# Designing a minibinder for a Halothermothrix orenii TetR regulator

A binder at this site must cover hydrophobic side chains spread over several helices while accommodating the acidic and basic residues around them. The target was a TetR-family transcriptional regulator from Halothermothrix orenii, and the starting design was a 63-residue minibinder with three helices. Nothing was tested at the bench: structures and binding effects alike were computed.

Target sequence: MGILGYKKLHNLNERGVNILPTSTFFNLPEEKKKRVIEAALDEFAAYPYHKASVTRIIKRAKIASGSFYQYFKDKKDLYKYILELGTERKFEYLGPVLEKQNEYDFFELLRQLYVRGIKYARENPRLEAIANKLISNKDSEIYVEIIGEQRPRTARFFRALLEDGIKKGEIDSEVDIDLVAHMLITLNLALSDFVYKDGKVDMDDMVLIDKMLYVIENGIKNKSK

Starting binder: KKKKKKDKKDSSSIVKSFLDFFYKYFGSKSILDFFKKIFPDKDEEELIKEIYYVMLFFFIYFI

This is the structural model for those sequences.
Amino acid sequence: MGILGYKKLHNLNERGVNILPTSTFFNLPEEKKKRVIEAALDEFAAYPYHKASVTRIIKRAKIASGSFYQYFKDKKDLYKYILELGTERKFEYLGPVLEKQNEYDFFELLRQLYVRGIKYARENPRLEAIANKLISNKDSEIYVEIIGEQRPRTARFFRALLEDGIKKGEIDSEVDIDLVAHMLITLNLALSDFVYKDGKVDMDDMVLIDKMLYVIENGIKNKSK
Amino acid sequence: KKKKKKDKKDSSSIVKSFLDFFYKYFGSKSILDFFKKIFPDKDEEELIKEIYYVMLFFFIYFI
Repeated sequence: MGILGYKKLHNLNERGVNILPTSTFFNLPEEKKKRVIEAALDEFAAYPYHKASVTRIIKRAKIASGSFYQYFKDKKDLYKYILELGTERKFEYLGPVLEKQNEYDFFELLRQLYVRGIKYARENPRLEAIANKLISNKDSEIYVEIIGEQRPRTARFFRALLEDGIKKGEIDSEVDIDLVAHMLITLNLALSDFVYKDGKVDMDDMVLIDKMLYVIENGIKNKSK
Repeated sequence: KKKKKKDKKDSSSIVKSFLDFFYKYFGSKSILDFFKKIFPDKDEEELIKEIYYVMLFFFIYFI
């Protein structure tokens, strides 16, 4: 079984801060922490959040039910912790591209992020299943709580990349930056329908992504006109 | 402008956990410099928070 994201966290705790999970969880033997995380990954990958069962997680992790509530306040706290692990795992894949960002123009930077994203998806199927279940139920309370306030932040990221591309002469200065940023954000939602077939990443994923990037590049590239 | 203390504490905890992870695996002035261009009005602690939430977006939405 592959390397789990929690092994790279090194039991990070903060004293006197209300963090998720509790310090009791972080102080557990590594084997027990692993059993809990593995059971949570299996459950949240198999069931949408509202159908996921703390009882099944407890049983699979082979812990007492009272012990679970010493580690996590409720199912939501555990779920948010799993999302945090997924976020850190994703950074392990995308970080190397961001470290080398000066080696790329806007279009190649975007392409390299997709290259790493596909590698992540292939190597972390349970985390990808969790993410896909979350975005597939946009009306859910949990989706609104996790995602609802993050759209302004992600829009700033893409706007800044586009602004930098214009400054460098890579992108046509006449493009509507806000529109293109929103298009880039929303195209990732559409890509899951093309990339995931029966919960698996297709071997031809970069062909489709390169066709998409071709359309984007030809639409916004600086053509000196 | 001013947020509740509870919200501030929760955000600070997430940032510190991610900060430790970030420096352990990357320790990267290059990544911080990249995100400073994106969020030029943020100090380092606030910047790490923005990096975290951008990566949360990528975890959820970006393949």

Each trial mutated the incumbent, the best binder up to that point, and was judged against it.

## The rim and the C-terminal pocket

Trial 1 combined S13→Y, K37→L and Y53→Q, and was predicted to impair binding. Y13 reached target L9 and I19 through P21, where serine had no lasting contact. L37 exchanged a charge clash with target K168 for contact with D164. Q53 stayed against target Q150 and R153, adding a hydrogen bond to Q150. Losing the aromatic ring may have outweighed these gains, but no mutation was isolated. The starting design was kept.

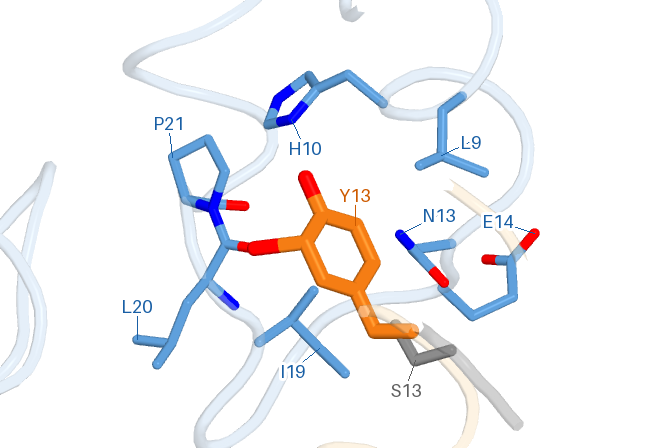
S13→Y near target L9, I19, L20 and P21, with the old side chain gray, the new one orange and target residues blue. Each close-up shows one of several predicted models, with close polar atoms joined by dashes; a bond that most other predictions lack is treated as absent in the text.

With S17→R, Y61→H and I63→P in trial 2, the modelled interface improved. Where serine had grazed target E88, R17 lay against target F26 and formed a salt bridge with E84. H61 preserved tyrosine's contacts in the pocket of target I135, Y143, I147 and L189, adding a backbone hydrogen bond to S192. Position 63 shifted from target I118 and V195 to Y114 and L191. The new charge pair plausibly contributed, and all three mutations were carried forward.

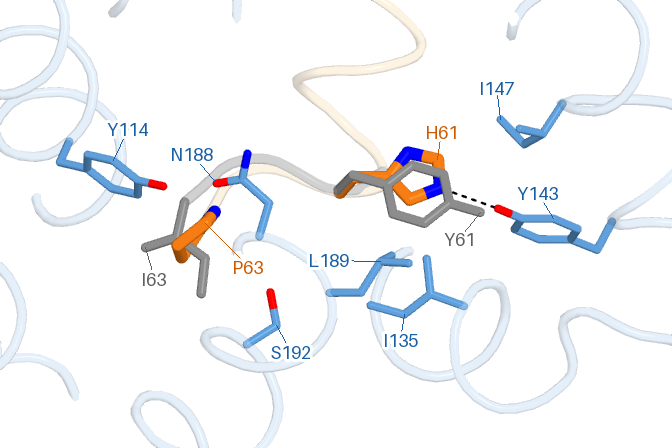
I63→P and Y61→H among target Y114, I135, Y143, I147, L189 and S192.

## The hydrophobic center and its acidic edge

Trial 3 introduced V54→D and F59→L, with a strongly negative predicted effect. V54 had rested on target R153 and F157, while F59 spanned a surface including target L83, T87, Y120 and L127. The variant could not be placed reliably, so its contacts were unknown. A carboxylate beside an aromatic ring and a smaller side chain at 59 were both possible liabilities. Neither was kept.

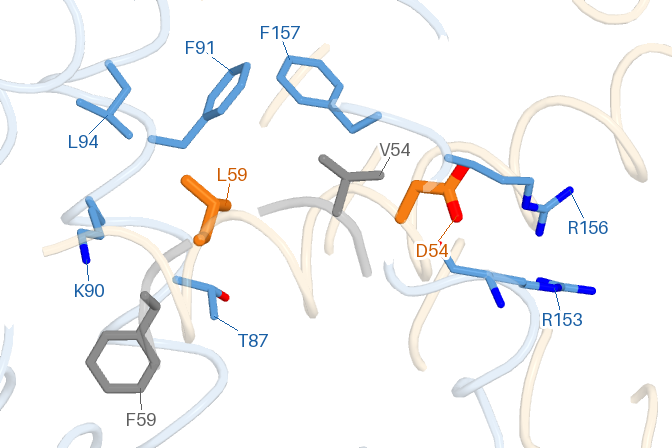
F59→L and V54→D with target T87, K90, F91, R153 and F157.

The mutations of trial 4, I14→V and Y25→K, were computed to be favorable. V14 settled against target E84, which isoleucine had only brushed. K25 lay along target E92 and formed a salt bridge, whereas tyrosine had lacked a consistent partner. Complementing this acidic edge probably helped, although valine's share could not be separated. Both entered the incumbent.

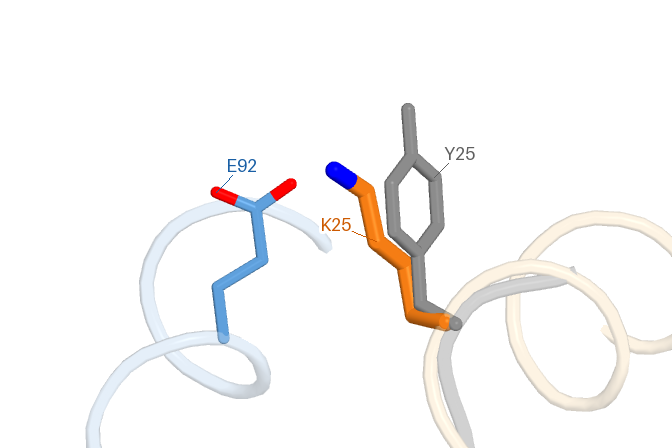
Y25→K beside target E92.

In trial 5, F18→V, D20→W and M55→Y made the design much less likely to bind, by the model. F18 and M55 had both covered target F91, and D20 had no regular contact. No dependable binding mode emerged, so disrupted packing around F91 remained a conjecture. The incumbent stood.

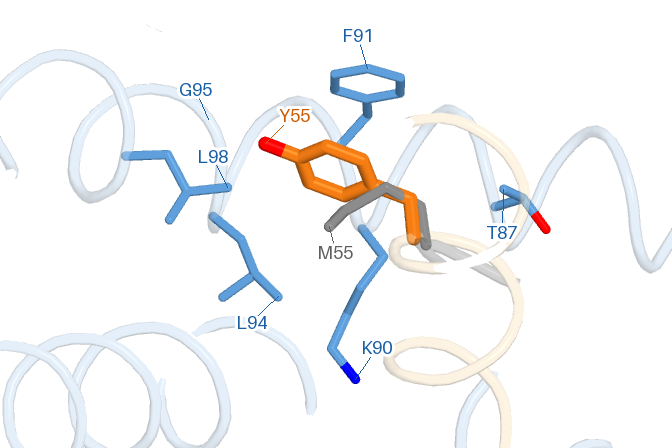
M55→Y near target K90, F91, L94 and L98.

Trial 6 tried K25→N, L56→F and F57→Y, and the modelled interface deteriorated. F56 made fuller contact with target L83, T87 and I146, and Y57 added a hydrogen bond to the backbone of target I185. However, N25 gave up the salt bridge to target E92, and binder I60 lost target A131. These losses may have exceeded the gains, and the set was dropped.

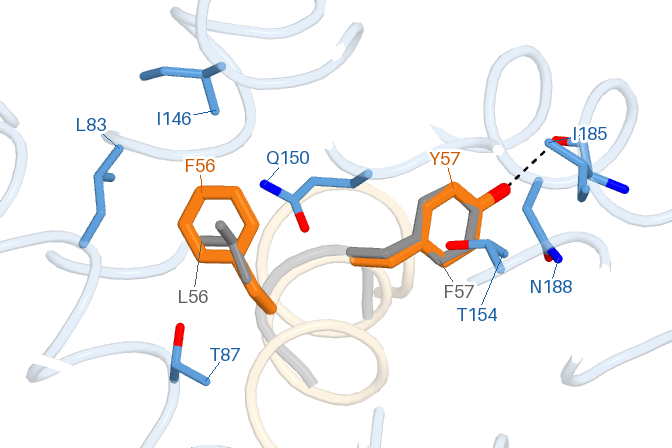
F57→Y and L56→F with target L83, T87, I146, Q150, T154 and I185.

## Helix 2 and the N-terminal flank

S13→E, K37→R and I38→L, in trial 7, were predicted to improve binding. Lysine had only skimmed target N102; R37 hydrogen-bonded to target Q101 and paired with D164, despite nearby K168. L38 left target R156, retained F157 and A160, and reached L161 and D164. E13 made only glancing contact with target I19, suggesting that the benefit came from helix 2, where arginine's branched end could engage several polar partners. All three were adopted.

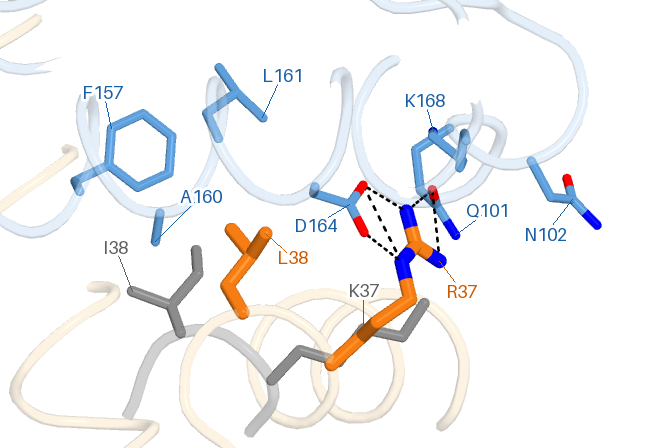
I38→L and K37→R facing target Q101, F157, A160, L161, D164 and K168.

Trial 8 brought together K8→Y, K9→F and M55→F, and was computed to be unfavorable. Previously unengaged, position 8 hydrogen-bonded to target E84 and the L20 backbone. F9 escaped repulsion from target R15 and met K80, L83, E84 and I146. F55 added target L98 to methionine's contacts. Binder F39 lost target F157, but the mostly richer contacts did not clearly explain the result. The incumbent was retained.

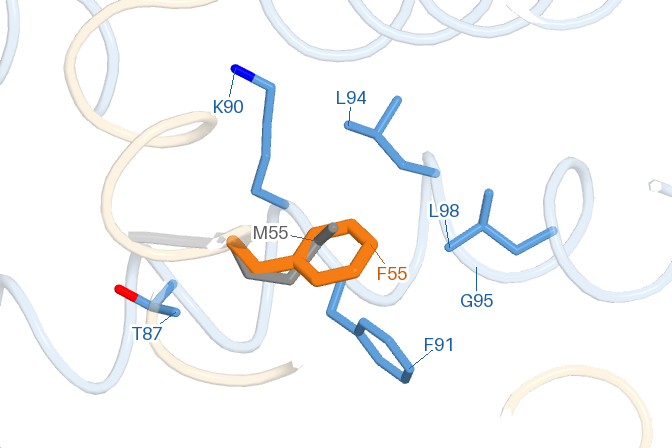
M55→F near target F91, L94 and L98.

## Helix 3 and the periphery of helix 1

For trial 9, E13→L, K49→G and H61→N, the predicted effect was roughly neutral. L13 sat more fully on target I19, and G49 removed a positive charge beside target R153. N61 lost the hydrogen bond to target Y143 and most of histidine's packing. Gains and losses may have cancelled, or each may have mattered little. None was carried forward.

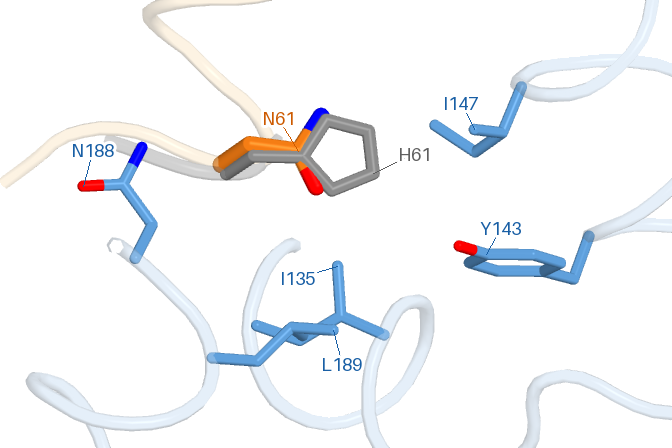
H61→N among target I135, Y143, I147, N188 and L189.

Trial 10 paired K9→F with L19→E and left predicted binding essentially unchanged. F9 removed the like charge near target R15 but found no stable partner, so its packing in trial 8 apparently depended on the accompanying mutations. Position 19 had no lasting target contact in either form. The incumbent remained.

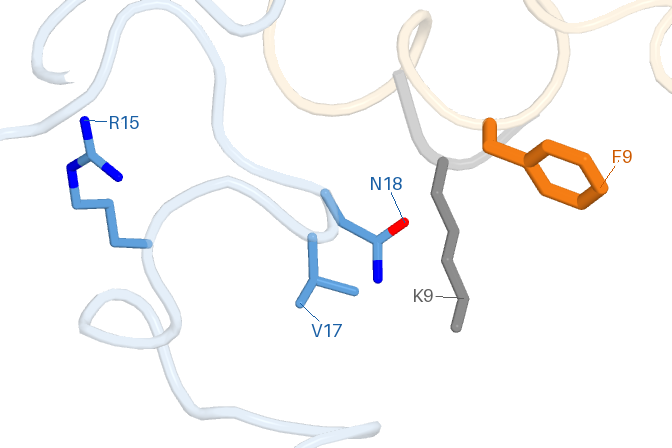
K9→F near target R15, V17 and N18.

Y52→F, Y53→E and H61→N made up trial 11, and were predicted to impair binding. F52 still touched target T87. E53 formed a salt bridge with target R153 but lost Q150, and N61 retained only target L189. Since H61→N had also appeared in a neutral set, suspicion fell on removing the ring at 53, as in trial 1, though this was not isolated. The set was discarded.

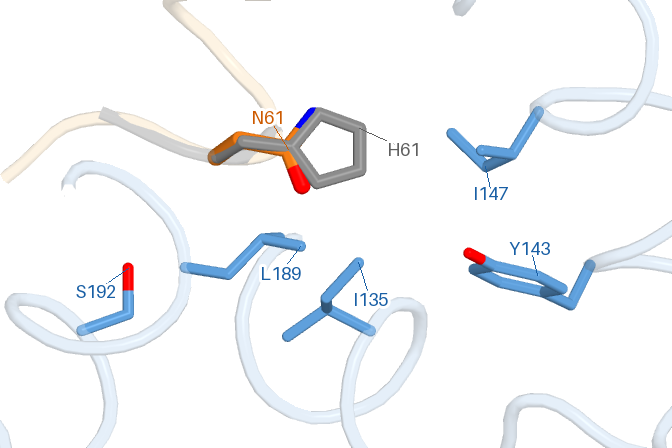
H61→N with target I135, Y143, I147, L189 and S192.

## The surfaces around target E99 and F157

In trial 12, I31→W and R37→Y caused the modelled interface to deteriorate sharply. W31 kept target F91 and L98 and hydrogen-bonded to the G95 backbone, but lost E99; binder F26 also lost target G95 and E99. Y37 hydrogen-bonded to target D164, without arginine's salt bridge or link to Q101. Crowding by tryptophan and the missing charge were both credible causes. Neither mutation was kept.

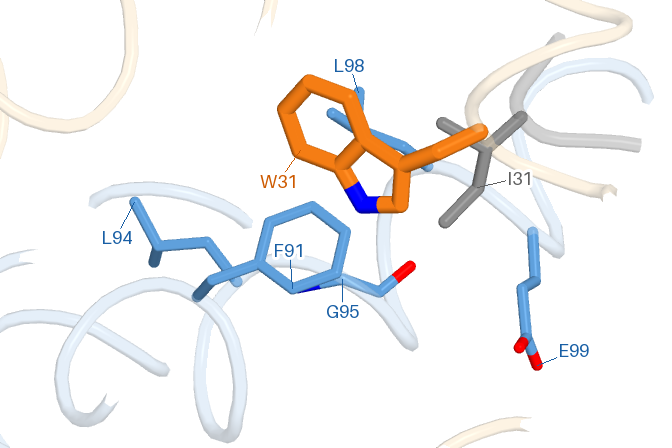
I31→W beside target F91, G95, L98 and E99.

Trial 13, with S30→H, K49→Y and V54→F, was computed to be highly unfavorable. The positions kept their respective target partners, E99, R153 and F157, and Y49 even removed a charge clash. The contacts therefore offered little explanation, although the added rings may have strained the fit. The incumbent held.

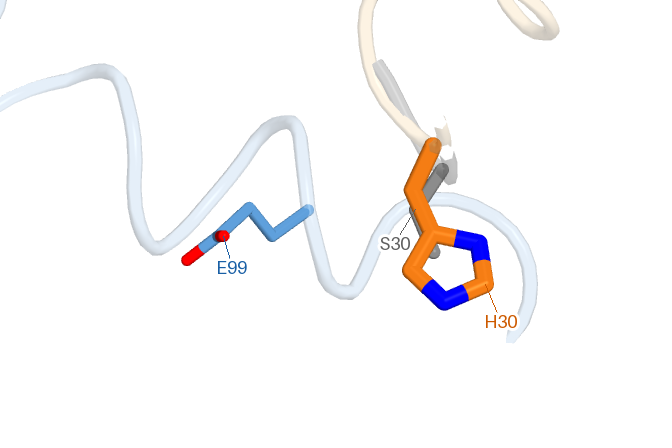
S30→H beside target E99.

## The surfaces around target E84 and T87

After R17→T and F34→T in trial 14, the design was far less likely to bind, by the model. T17 lost both the salt bridge with target E84 and contact with target F26. T34 still reached target Q101 but not L161. Threonine was probably too short to replace one or both side chains, and the pair was rejected.

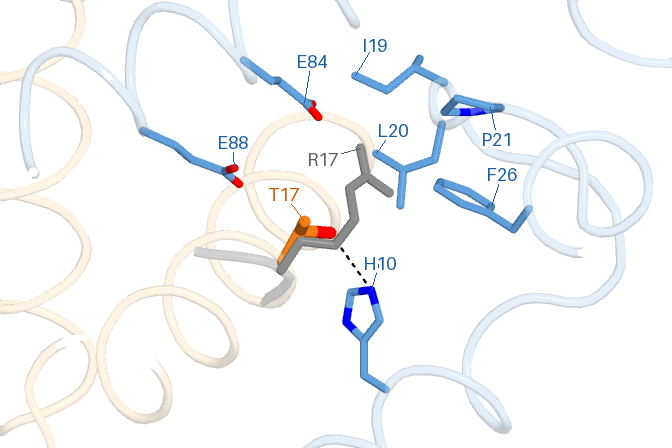
R17→T near target P21, F26, E84 and E88.

Trial 15 applied K6→E, V14→T and Y52→A, and the predicted effect was strongly negative. E6 gained a salt bridge with target K73, but T14 scarcely reached target E84, and A52 kept only a trace of tyrosine's contact with target T87. The peripheral charge pair apparently could not compensate for the lost packing. The incumbent was unchanged.

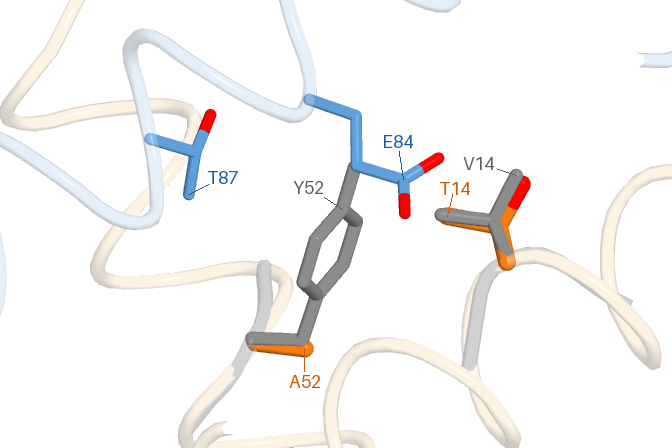
Y52→A and V14→T with target E84 and T87.

## The whole interface

The best design was the one from trial 7, carrying S13→E, I14→V, S17→R, Y25→K, K37→R, I38→L, Y61→H and I63→P. It was predicted to bind far better than the start, with a confidently modelled interface.

Final binder: KKKKKKDKKDSSEVVKRFLDFFYKKFGSKSILDFFKRLFPDKDEEELIKEIYYVMLFFFIHFP

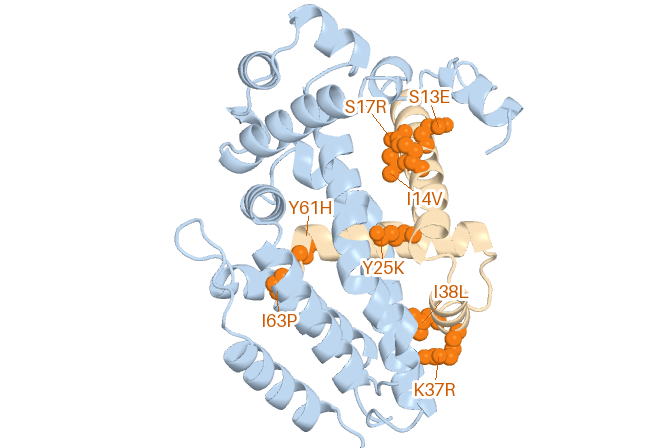
The final complex, with the target pale blue, the binder pale orange and side chains that differ from the start as orange spheres.

The predictions favored a broad hydrophobic face. Binder F18, F21, F22, F26, I31 and M55 surrounded target F91, while binder F35, L38, F39, V54 and F58 covered target F157. Binder F34, Y52, Y53, F57 and F59 extended the aromatic packing, and a ring at 61 filled the pocket by target Y143, although asparagine was tolerated in one combination. At the edges, the favored designs placed long cationic side chains at 17, 25 and 37, opposite target E84, E92 and D164.

Because mutations always came in groups, the cautions apply to combinations. The predictions disfavored sets that removed those cations, shrank the aromatics at 18, 34, 52, 53 or 59, enlarged 31, 54 or 55, or put an acid at 54. Extra contacts near the binder's N-terminus did not rescue the sets in which they appeared.